User: The target is a BON domain-containing protein from Weeksellaceae, possibly just one domain of it: MKKTLATMFIALAVLAGNTSCKNKTNDAELQTSATTIVSSNPEASVEIKDGTAHLSGTFEDEASRDATIAQLKAIPGIKDVHDMTTIREVVAVETVSPVDPAVQQKVADAIKDFPSVKVEVINNELTITGDVSTAQARRIKESVDALQVGNVNYNYNVK

The starting design is a 64-residue minibinder: SERSRLRRIIYRIIEINAKIAQDITKYIQELAKKGKISEEEASKLSEDTIAANIAYNQKLLDLL

Predicted complex (target, then binder):
């Protein structure tokens, strides 16, 4: 049976009777709460120092990191969250088949505010096609360049 | 993808829940400052609020 939760029940009760330093909520109590929150990500860790949560490790995306930070900030007694994390982007810059579908999806997401264009794979290279104004073409290029995904071809009809 | 979209939605909900829980605990502390509840009751209620929030968000993660 999967009893992954059993080892974490002890810490909550231990801190109830301690002498309190009100301005310095017990770091051990804060550590317990913070560890519970971060434990959903085995590649991340948190340490409490003087009421500040030092969050480190790797998160799969910004959404999971931001949710974790928000949960840590909600702990009463936490003064701040110091974010020392990295986001694990699975950006294959290696030649794994001509174009990595994950990279293609990232480019497609970056241009989804521009419904007149789409990204296609042409000649083993990501190509953005569609009808755009000059201003739209500039914005699209800026958005795609920010992804740093390598070569992307632009084949617009400028109207 | 649909799974990618569900993941983003779930984590966005968790972020919002945490912010709401933070606001609730702030209000609880204000009630104690105004003498509407004791400091001891405010501490217990704040702890219960955060514990409930964590447990609920864990159930949301189980949807992934």
């Amino acid at each position: 049976m999967k009893k992954t939760l059993a080892t974490m029940f002890i810490a909550l009760a231990v801190l109830a009777g301690n002498t309190s330093c009100k301005n310095k909520t017990n770091d051990a109590e804060l550590q317990t709460s913070a560890t519970t929150i971060v434990s959903s990500n085995p590649e991340a860790s948190v340490e409490i120092k003087d009421g500040t949560a030092h969050l480190s490790g790797t998160f799969e995306d910004e959404a999971s990191r931001d949710a974790t930070i928000a949960q840590l900030k909600a702990i009463p007694g936490i003064k701040d969250v110091h974010d020392m994390t990295t986001i694990r982007e699975v950006v294959a810059v290696e030649t794994v088949s001509p174009v990595d579908p994950a990279v293609q999806q990232k480019v497609a997401d970056a241009i989804k505010d521009f419904p007149s264009v789409k990204v296609e794979v042409i000649n083993n290279e990501l190509t953005i096609t569609g009808d755009v104004s000059t201003a739209q073409a500039r914005r699209i290029k800026e958005s795609v360049d920010a992804l740093q995904v390598g070569n992307v071809n632009y084949n617009y009809n400028v109207k | 993808s649909e799974r990618s979209r569900l993941r983003r939605i779930i984590y966005r909900i968790i972020e919002i829940n945490a912010k709401i829980a933070q606001d609730i605990t702030k209000y609880i502390q204000e009630l104690a400052k105004k003498g509407k509840i004791s400091e001891e009751e405010a501490s217990k209620l704040s702890e219960d609020t955060i514990a409930a929030n964590i447990a609920y968000n864990q159930k949301l993660l189980d949807l992934l």

Where does it sit?

Expert: On a mostly helical patch. Binder helix 1 runs from the target's acidic Glu60 and Asp61 along its alanine-rich stretch from Ala63 to Ala74, while helix 2 reaches the target's Ile37, Gln71 and Pro76. All structures and outcomes here are computed, and none is backed by experiment. Each mutant is compared with the parent, the best binder so far.

User: What does Arg7Ala do? The binder's arginine forms a salt bridge with target Asp61.

Expert: It is predicted to weaken binding. No reliable pose emerges, probably because alanine has neither the reach nor the charge for that bridge.

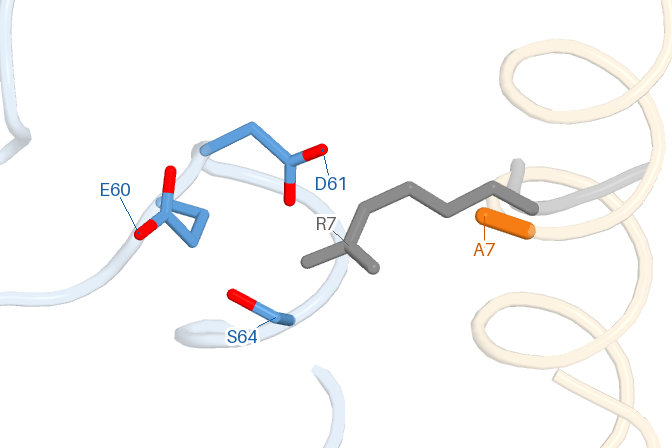
Arg7Ala near target Glu60, Asp61 and Ser64, with the old side chain gray, the new one orange and target residues blue. Throughout, dashed lines are the polar contacts of just the one model drawn; the text goes by what most predictions agree on, which may be fewer bonds.

User: And Thr25Phe, where the threonine just grazes target Ala74?

Expert: Predicted affinity is lower. The ring lies against target Pro76, but the binder shifts and helix 2 loses contacts with target Ile37, Gln71 and Ala74. The extra bulk may lever it away.

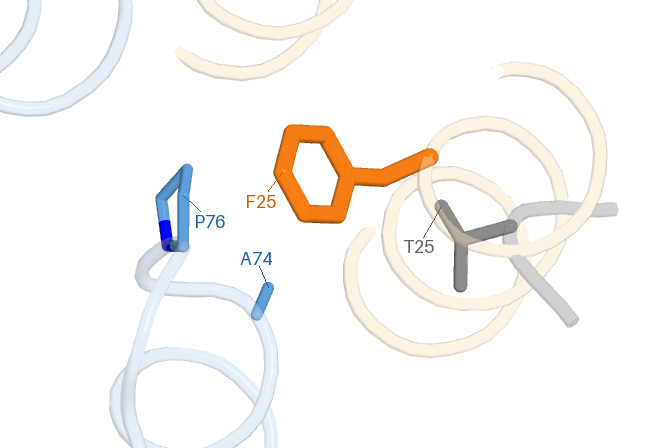
Thr25Phe beside target Ala74 and Pro76.

User: In Glu15Lys + Glu40Gln, Glu15 lies against target Ala67, Ala70 and the like-charged Asp66, while Glu40 has no lasting contact. What happens?

Expert: This mutant is predicted to bind better and becomes the parent. Lys15 rests on target Asp66 and Ala67, and Gln40 stays clear. The pairing of like charges is gone, but neither substitution can be credited alone.

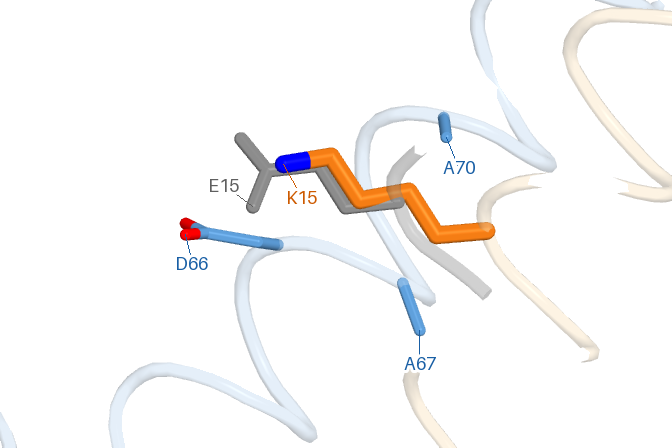
Glu15Lys with target Asp66, Ala67 and Ala70.

User: What about Ile14Leu + Glu47Pro? Ile14 sits on target Ala67 and Gln71, and Glu47 brushes target Lys22.

Expert: The pair is expected to hurt badly, and its placement is uncertain. Proline may disrupt helix 2, or leucine may fit the site less well than isoleucine.

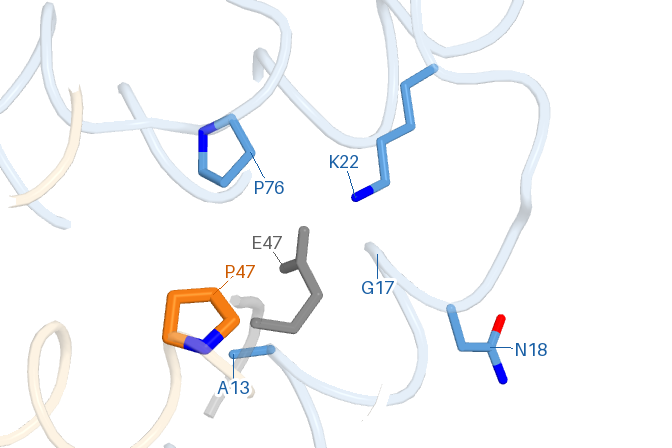
Glu47Pro with target Asn18, Lys22 and Pro76.

User: How does Glu47Asp + Leu61Phe fare? The old residues only skim target Lys22 and Ser40, respectively.

Expert: It is far inferior by the score, with no dependable pose. Such faint contacts don't explain so large a loss, though aspartate is generally a poorer helix former than glutamate.

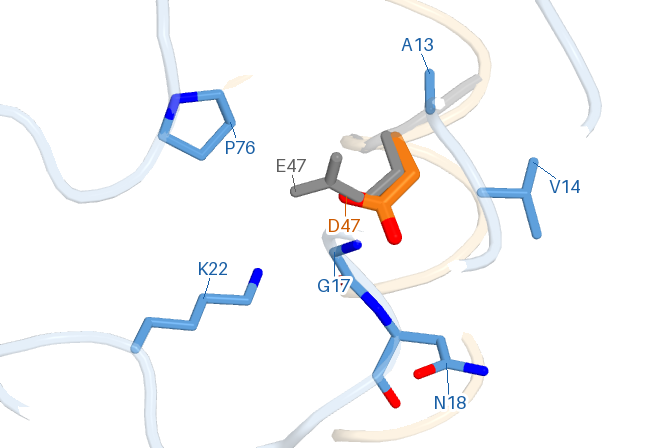
Glu47Asp with target Asn18, Lys22 and Pro76.

User: Lys15Ala shortens the side chain resting on target Asp66 and Ala67. With what result?

Expert: Predicted affinity falls sharply, and the binder finds no clear position. A long side chain is probably needed to cover this part of the target helix.

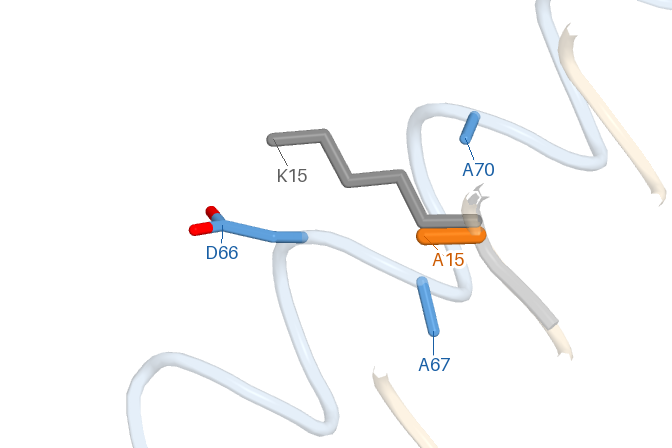
Lys15Ala opposite target Asp66, Ala67 and Ala70.

User: And Tyr11Met + Glu47Asp? Tyr11 covers target Ala63, Ser64 and Ala67, and Glu47 grazes target Lys22.

Expert: Binding is predicted to be much weaker, with no trustworthy pose. Flexible methionine may be a poor replacement for a flat ring over small residues, but Asp47 could also be responsible.

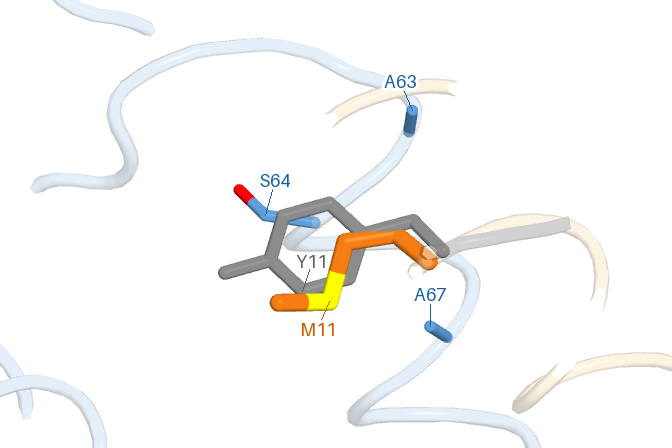
Tyr11Met over target Ala63, Ser64 and Ala67.

User: What does Glu47Gln do to that light touch on target Lys22?

Expert: It is expected to help, and is carried forward. Gln47 now brushes target Glu29, and a shift in pose brings binder Ser46 onto target Pro76. A neutral amide may be easier to place near that glutamate.

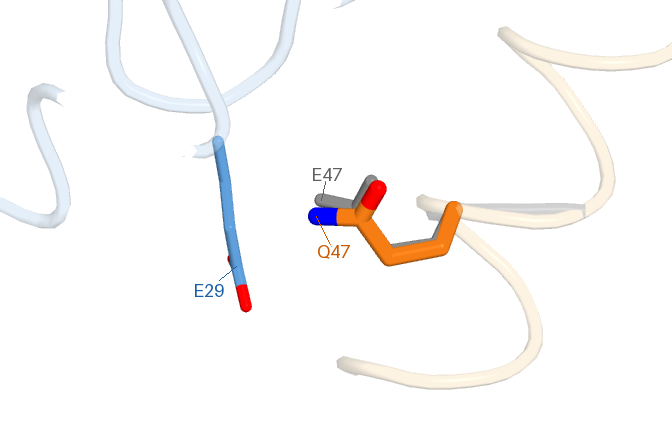
Glu47Gln near target Glu29.

User: Binder Thr25 and Ser46 both lean on target Pro76 now. What about Thr25Phe + Ser46Phe?

Expert: The mutant is predicted to bind far worse and has no convincing pose. Two rings probably overcrowd the space around the proline, in keeping with Thr25Phe alone.

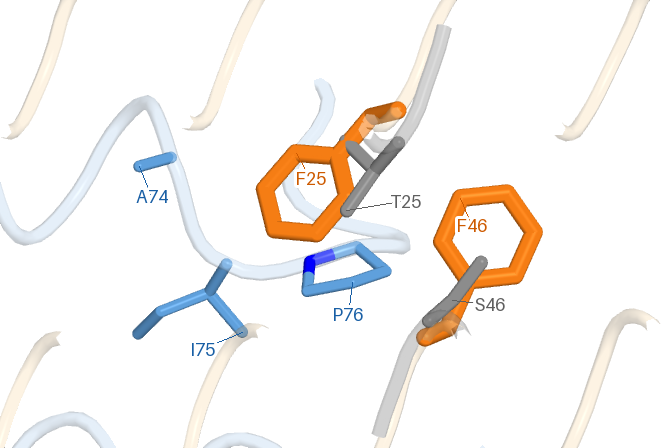
Thr25Phe + Ser46Phe around target Ala74, Ile75 and Pro76.

User: In Lys44Glu + Ile50Leu, Lys44 has no stable contact, and Ile50 meets target Ala74, Ile75 and Pro76. How does it compare?

Expert: It is superior by the score and takes over as parent. Leu50 keeps target Ile75 and Pro76 but leaves Ala74, and Glu44 stays off the target. Leucine may suit this hydrophobic loop better, though the charge reversal could contribute.

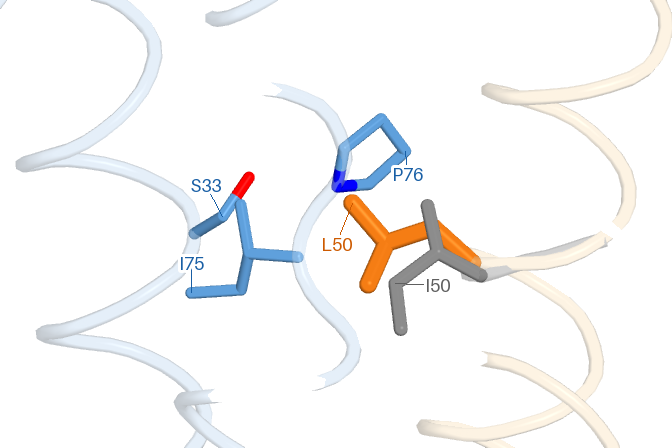
Ile50Leu with target Ser33, Ile75 and Pro76.

User: And Ala21Gln + Leu61Thr? Ala21 hardly reaches target Ala74, and Leu61 hardly reaches target Ser40.

Expert: Together they are predicted to strengthen binding, so both are kept. Gln21 settles against target Ala74, while Thr61 has no persistent contact. The longer glutamine plausibly fills a gap, but its effect is not isolated.

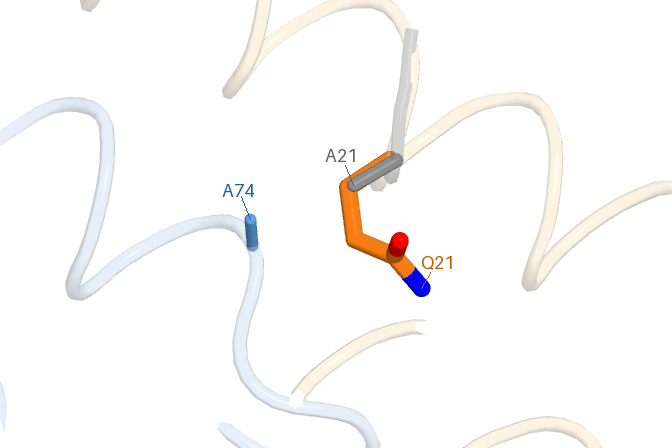
Ala21Gln next to target Ala74.

User: What of Arg7Asn + Asn57Gln? Arg7 now bridges to both target Glu60 and Asp61, and Asn57 lies against target Gln71 and hydrogen-bonds to it.

Expert: Predicted affinity is much lower, and the pose is unresolved. Asparagine cannot form salt bridges, and the longer Gln57 may misalign the hydrogen bond.

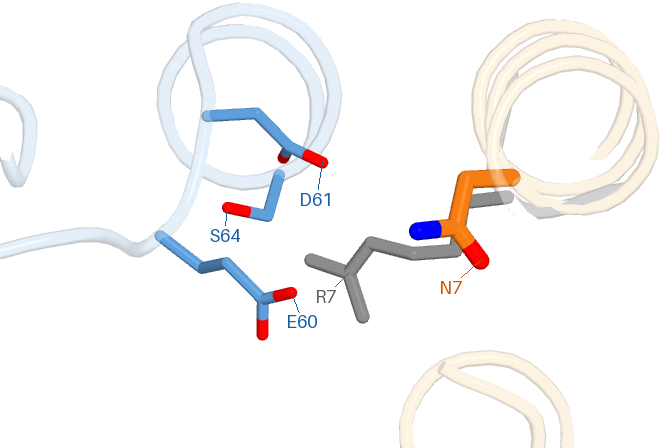
Arg7Asn facing target Glu60, Asp61 and Ser64.

User: How about Arg7Ser, replacing the same partner of target Glu60 and Asp61?

Expert: It is expected to hurt greatly. Ser7 only grazes target Asp61, and binder Arg3 loses its own bridge to target Glu60. Binder Gln22 gains a hydrogen bond to the backbone of target Ala70, but Arg7 appears to be what anchors this end.

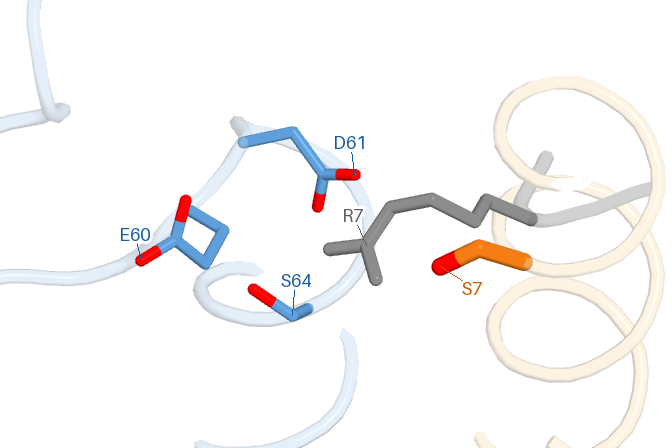
Arg7Ser facing target Glu60, Asp61 and Ser64.

User: In Lys15Glu + Ala52Tyr, Lys15 spans target Asp66, Ala67 and Ala70, while Ala52 makes no steady contact. What follows?

Expert: Predicted binding is about level, so the parent stays. Glu15 keeps only target Ala67, and Tyr52 remains unengaged. As the pose shifts, binder Gln22 bonds to the backbone of target Ala70 and Leu50 trades target Pro76 for Ala74, so gains may offset losses.

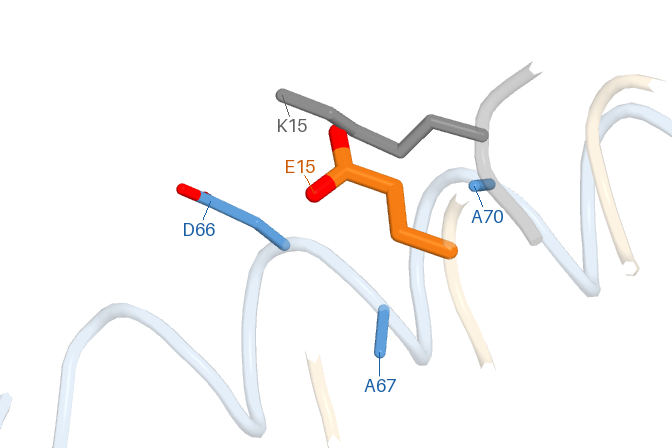
Lys15Glu alongside target Asp66, Ala67 and Ala70.

User: And Arg3Met + Tyr11Leu? Arg3 pairs with target Glu60, and Tyr11 covers target Ala63, Ser64 and Ala67.

Expert: This one is far inferior by the score. Met3 loses hold of the target, and Leu11 keeps target Ala63 and Ser64 but misses Ala67. Binder Arg7 also lets go of target Glu60, and Ile14 of target Ala67. Despite the Gln22 backbone bond appearing, this end of helix 1 seems to loosen.

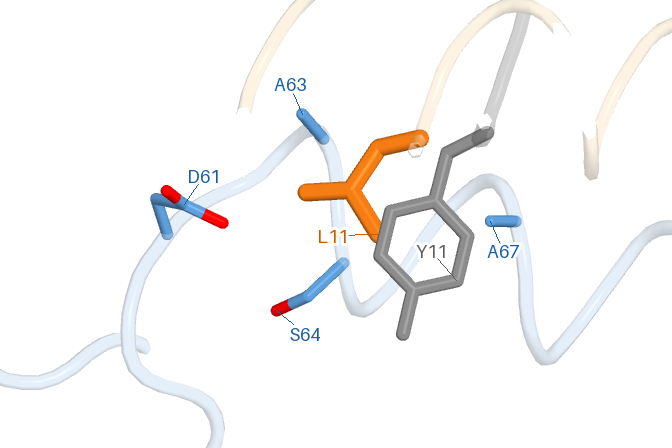
Tyr11Leu with target Asp61, Ala63, Ser64 and Ala67.

User: What does Lys15Glu do alone, given the lysine's contacts with target Asp66, Ala67 and Ala70?

Expert: Predicted affinity is essentially unchanged, and the parent stands. Glu15 touches target Ala67 and sits near the like-charged Asp66. Binder Gln22 again bonds to the target backbone and Leu50 gains target Ala74, while Asn57 packs less against target Gln71. Since alanine fared so poorly here, albeit in an earlier parent, length seems to matter more than charge.

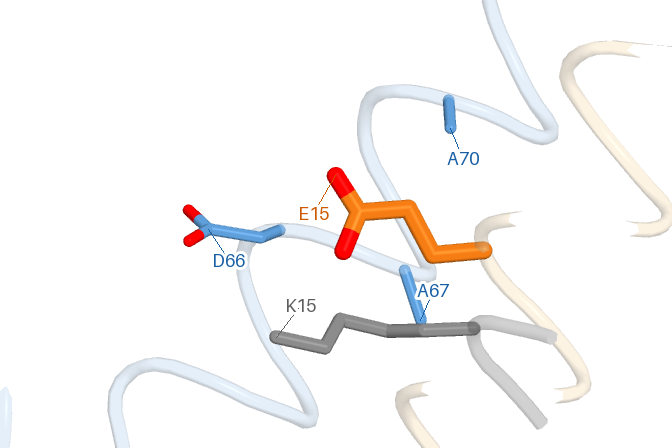
Lys15Glu with target Asp66, Ala67 and Ala70.

User: What about Arg3Lys + Gln47Ala? Arg3 bridges to target Glu60, and Gln47 now skims target Ser33 and Pro76.

Expert: The mutant is predicted to bind worse. Neither new residue holds a contact, binder Arg7 stops packing against target Glu60, and Leu50 leaves target Pro76. Lysine may lack arginine's reach, or the alanine may leave helix 2 less supported.

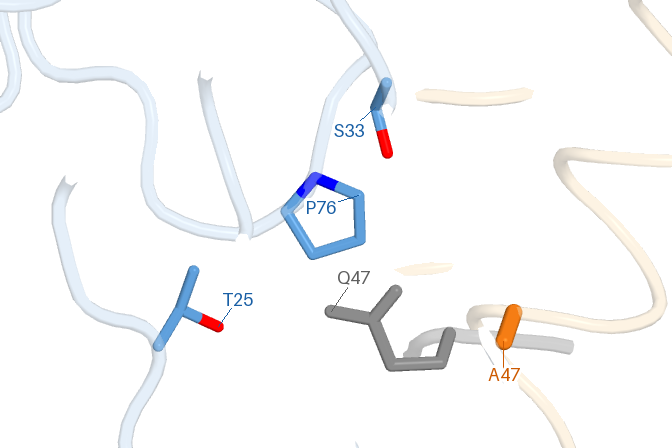
Gln47Ala near target Thr25, Ser33 and Pro76.

User: And Tyr11Arg + Leu50Phe? Tyr11 lies over target Ala63, Ser64 and Ala67, and Leu50 against target Ile75 and Pro76.

Expert: They are predicted to weaken binding severely, although new contacts form. Arg11 bridges to target Asp61 but misses Ala67, Phe50 adds target Ser33 and Ala74, and binder Lys15 bridges to target Asp66. In the shifted pose, however, binder Arg3 loses its bridge to target Glu60 and Arg7 its bridge to Asp61. Arg11 may compete with Arg7, or the larger ring may tilt the binder.

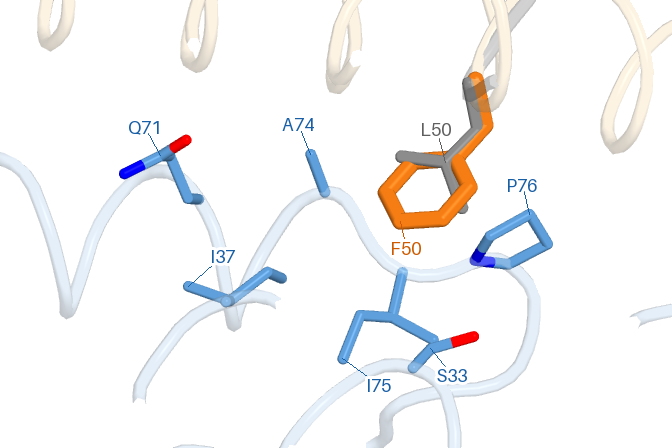
Leu50Phe among target Ser33, Ala74, Ile75 and Pro76.

User: What happens with Tyr11Ser, taking the ring off target Ala63, Ser64 and Ala67?

Expert: Predicted affinity drops steeply. Ser11 touches target Ala63 and hydrogen-bonds to Ser64, but the binder moves, and both Arg3 and Arg7 lose their bridges to target Glu60. The ring probably helps position those arginines as well as covering the surface.

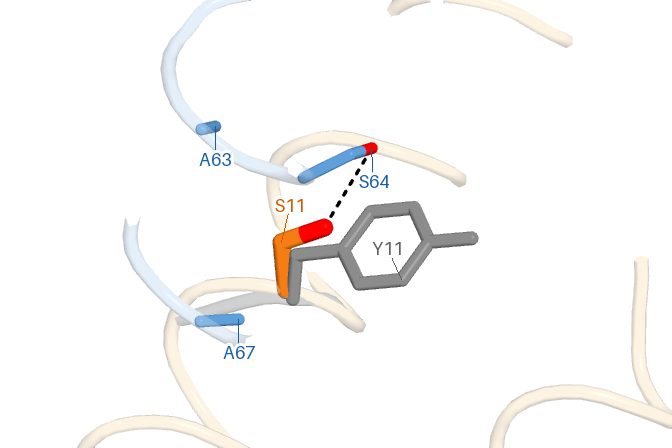
Tyr11Ser over target Ala63, Ser64 and Ala67.

User: Which design is best overall?

Expert: The one carrying Glu15Lys + Ala21Gln + Glu40Gln + Lys44Glu + Glu47Gln + Ile50Leu + Leu61Thr. It is predicted to bind far better than the start, with a confidently modelled interface: SERSRLRRIIYRIIKINAKIQQDITKYIQELAKKGKISEQEASELSQDTLAANIAYNQKLTDLL

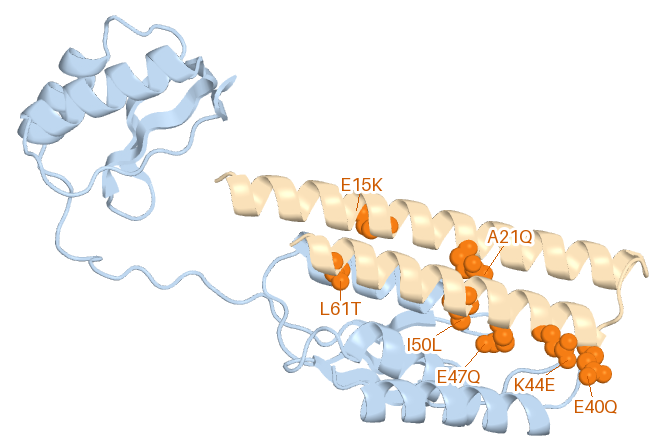
The final complex, with the target pale blue, the binder pale orange and side chains that differ from the start as orange spheres.

User: So what does this target want from a binder?

Expert: The predictions favor arginine at binder position 7 against target Glu60 and Asp61, backed by Arg3, and tyrosine at 11 over target Ala63, Ser64 and Ala67. Position 15 appears to need a long side chain, of either charge.

Further along, binder Ile14 and Ala18 sit against target Ala67, Ala70 and Gln71, with Gln21 and Gln22 meeting target Ala74. On helix 2, Asn57 hydrogen-bonds to target Gln71 and Ile54 rests on target Ile37, though none of these residues is tested alone. Around target Pro76, the predictions favor modest side chains: small ones at 25 and 46, an aliphatic one at 50 and neutral glutamine at 47.

They disfavor shortening residues 7, 11 or 15 and crowding the proline with aromatic rings. Proline and aspartate at 47 are suspect too, although they appear only in pairs. New contacts seem to be of little value when they cost the salt bridges at the start of helix 1.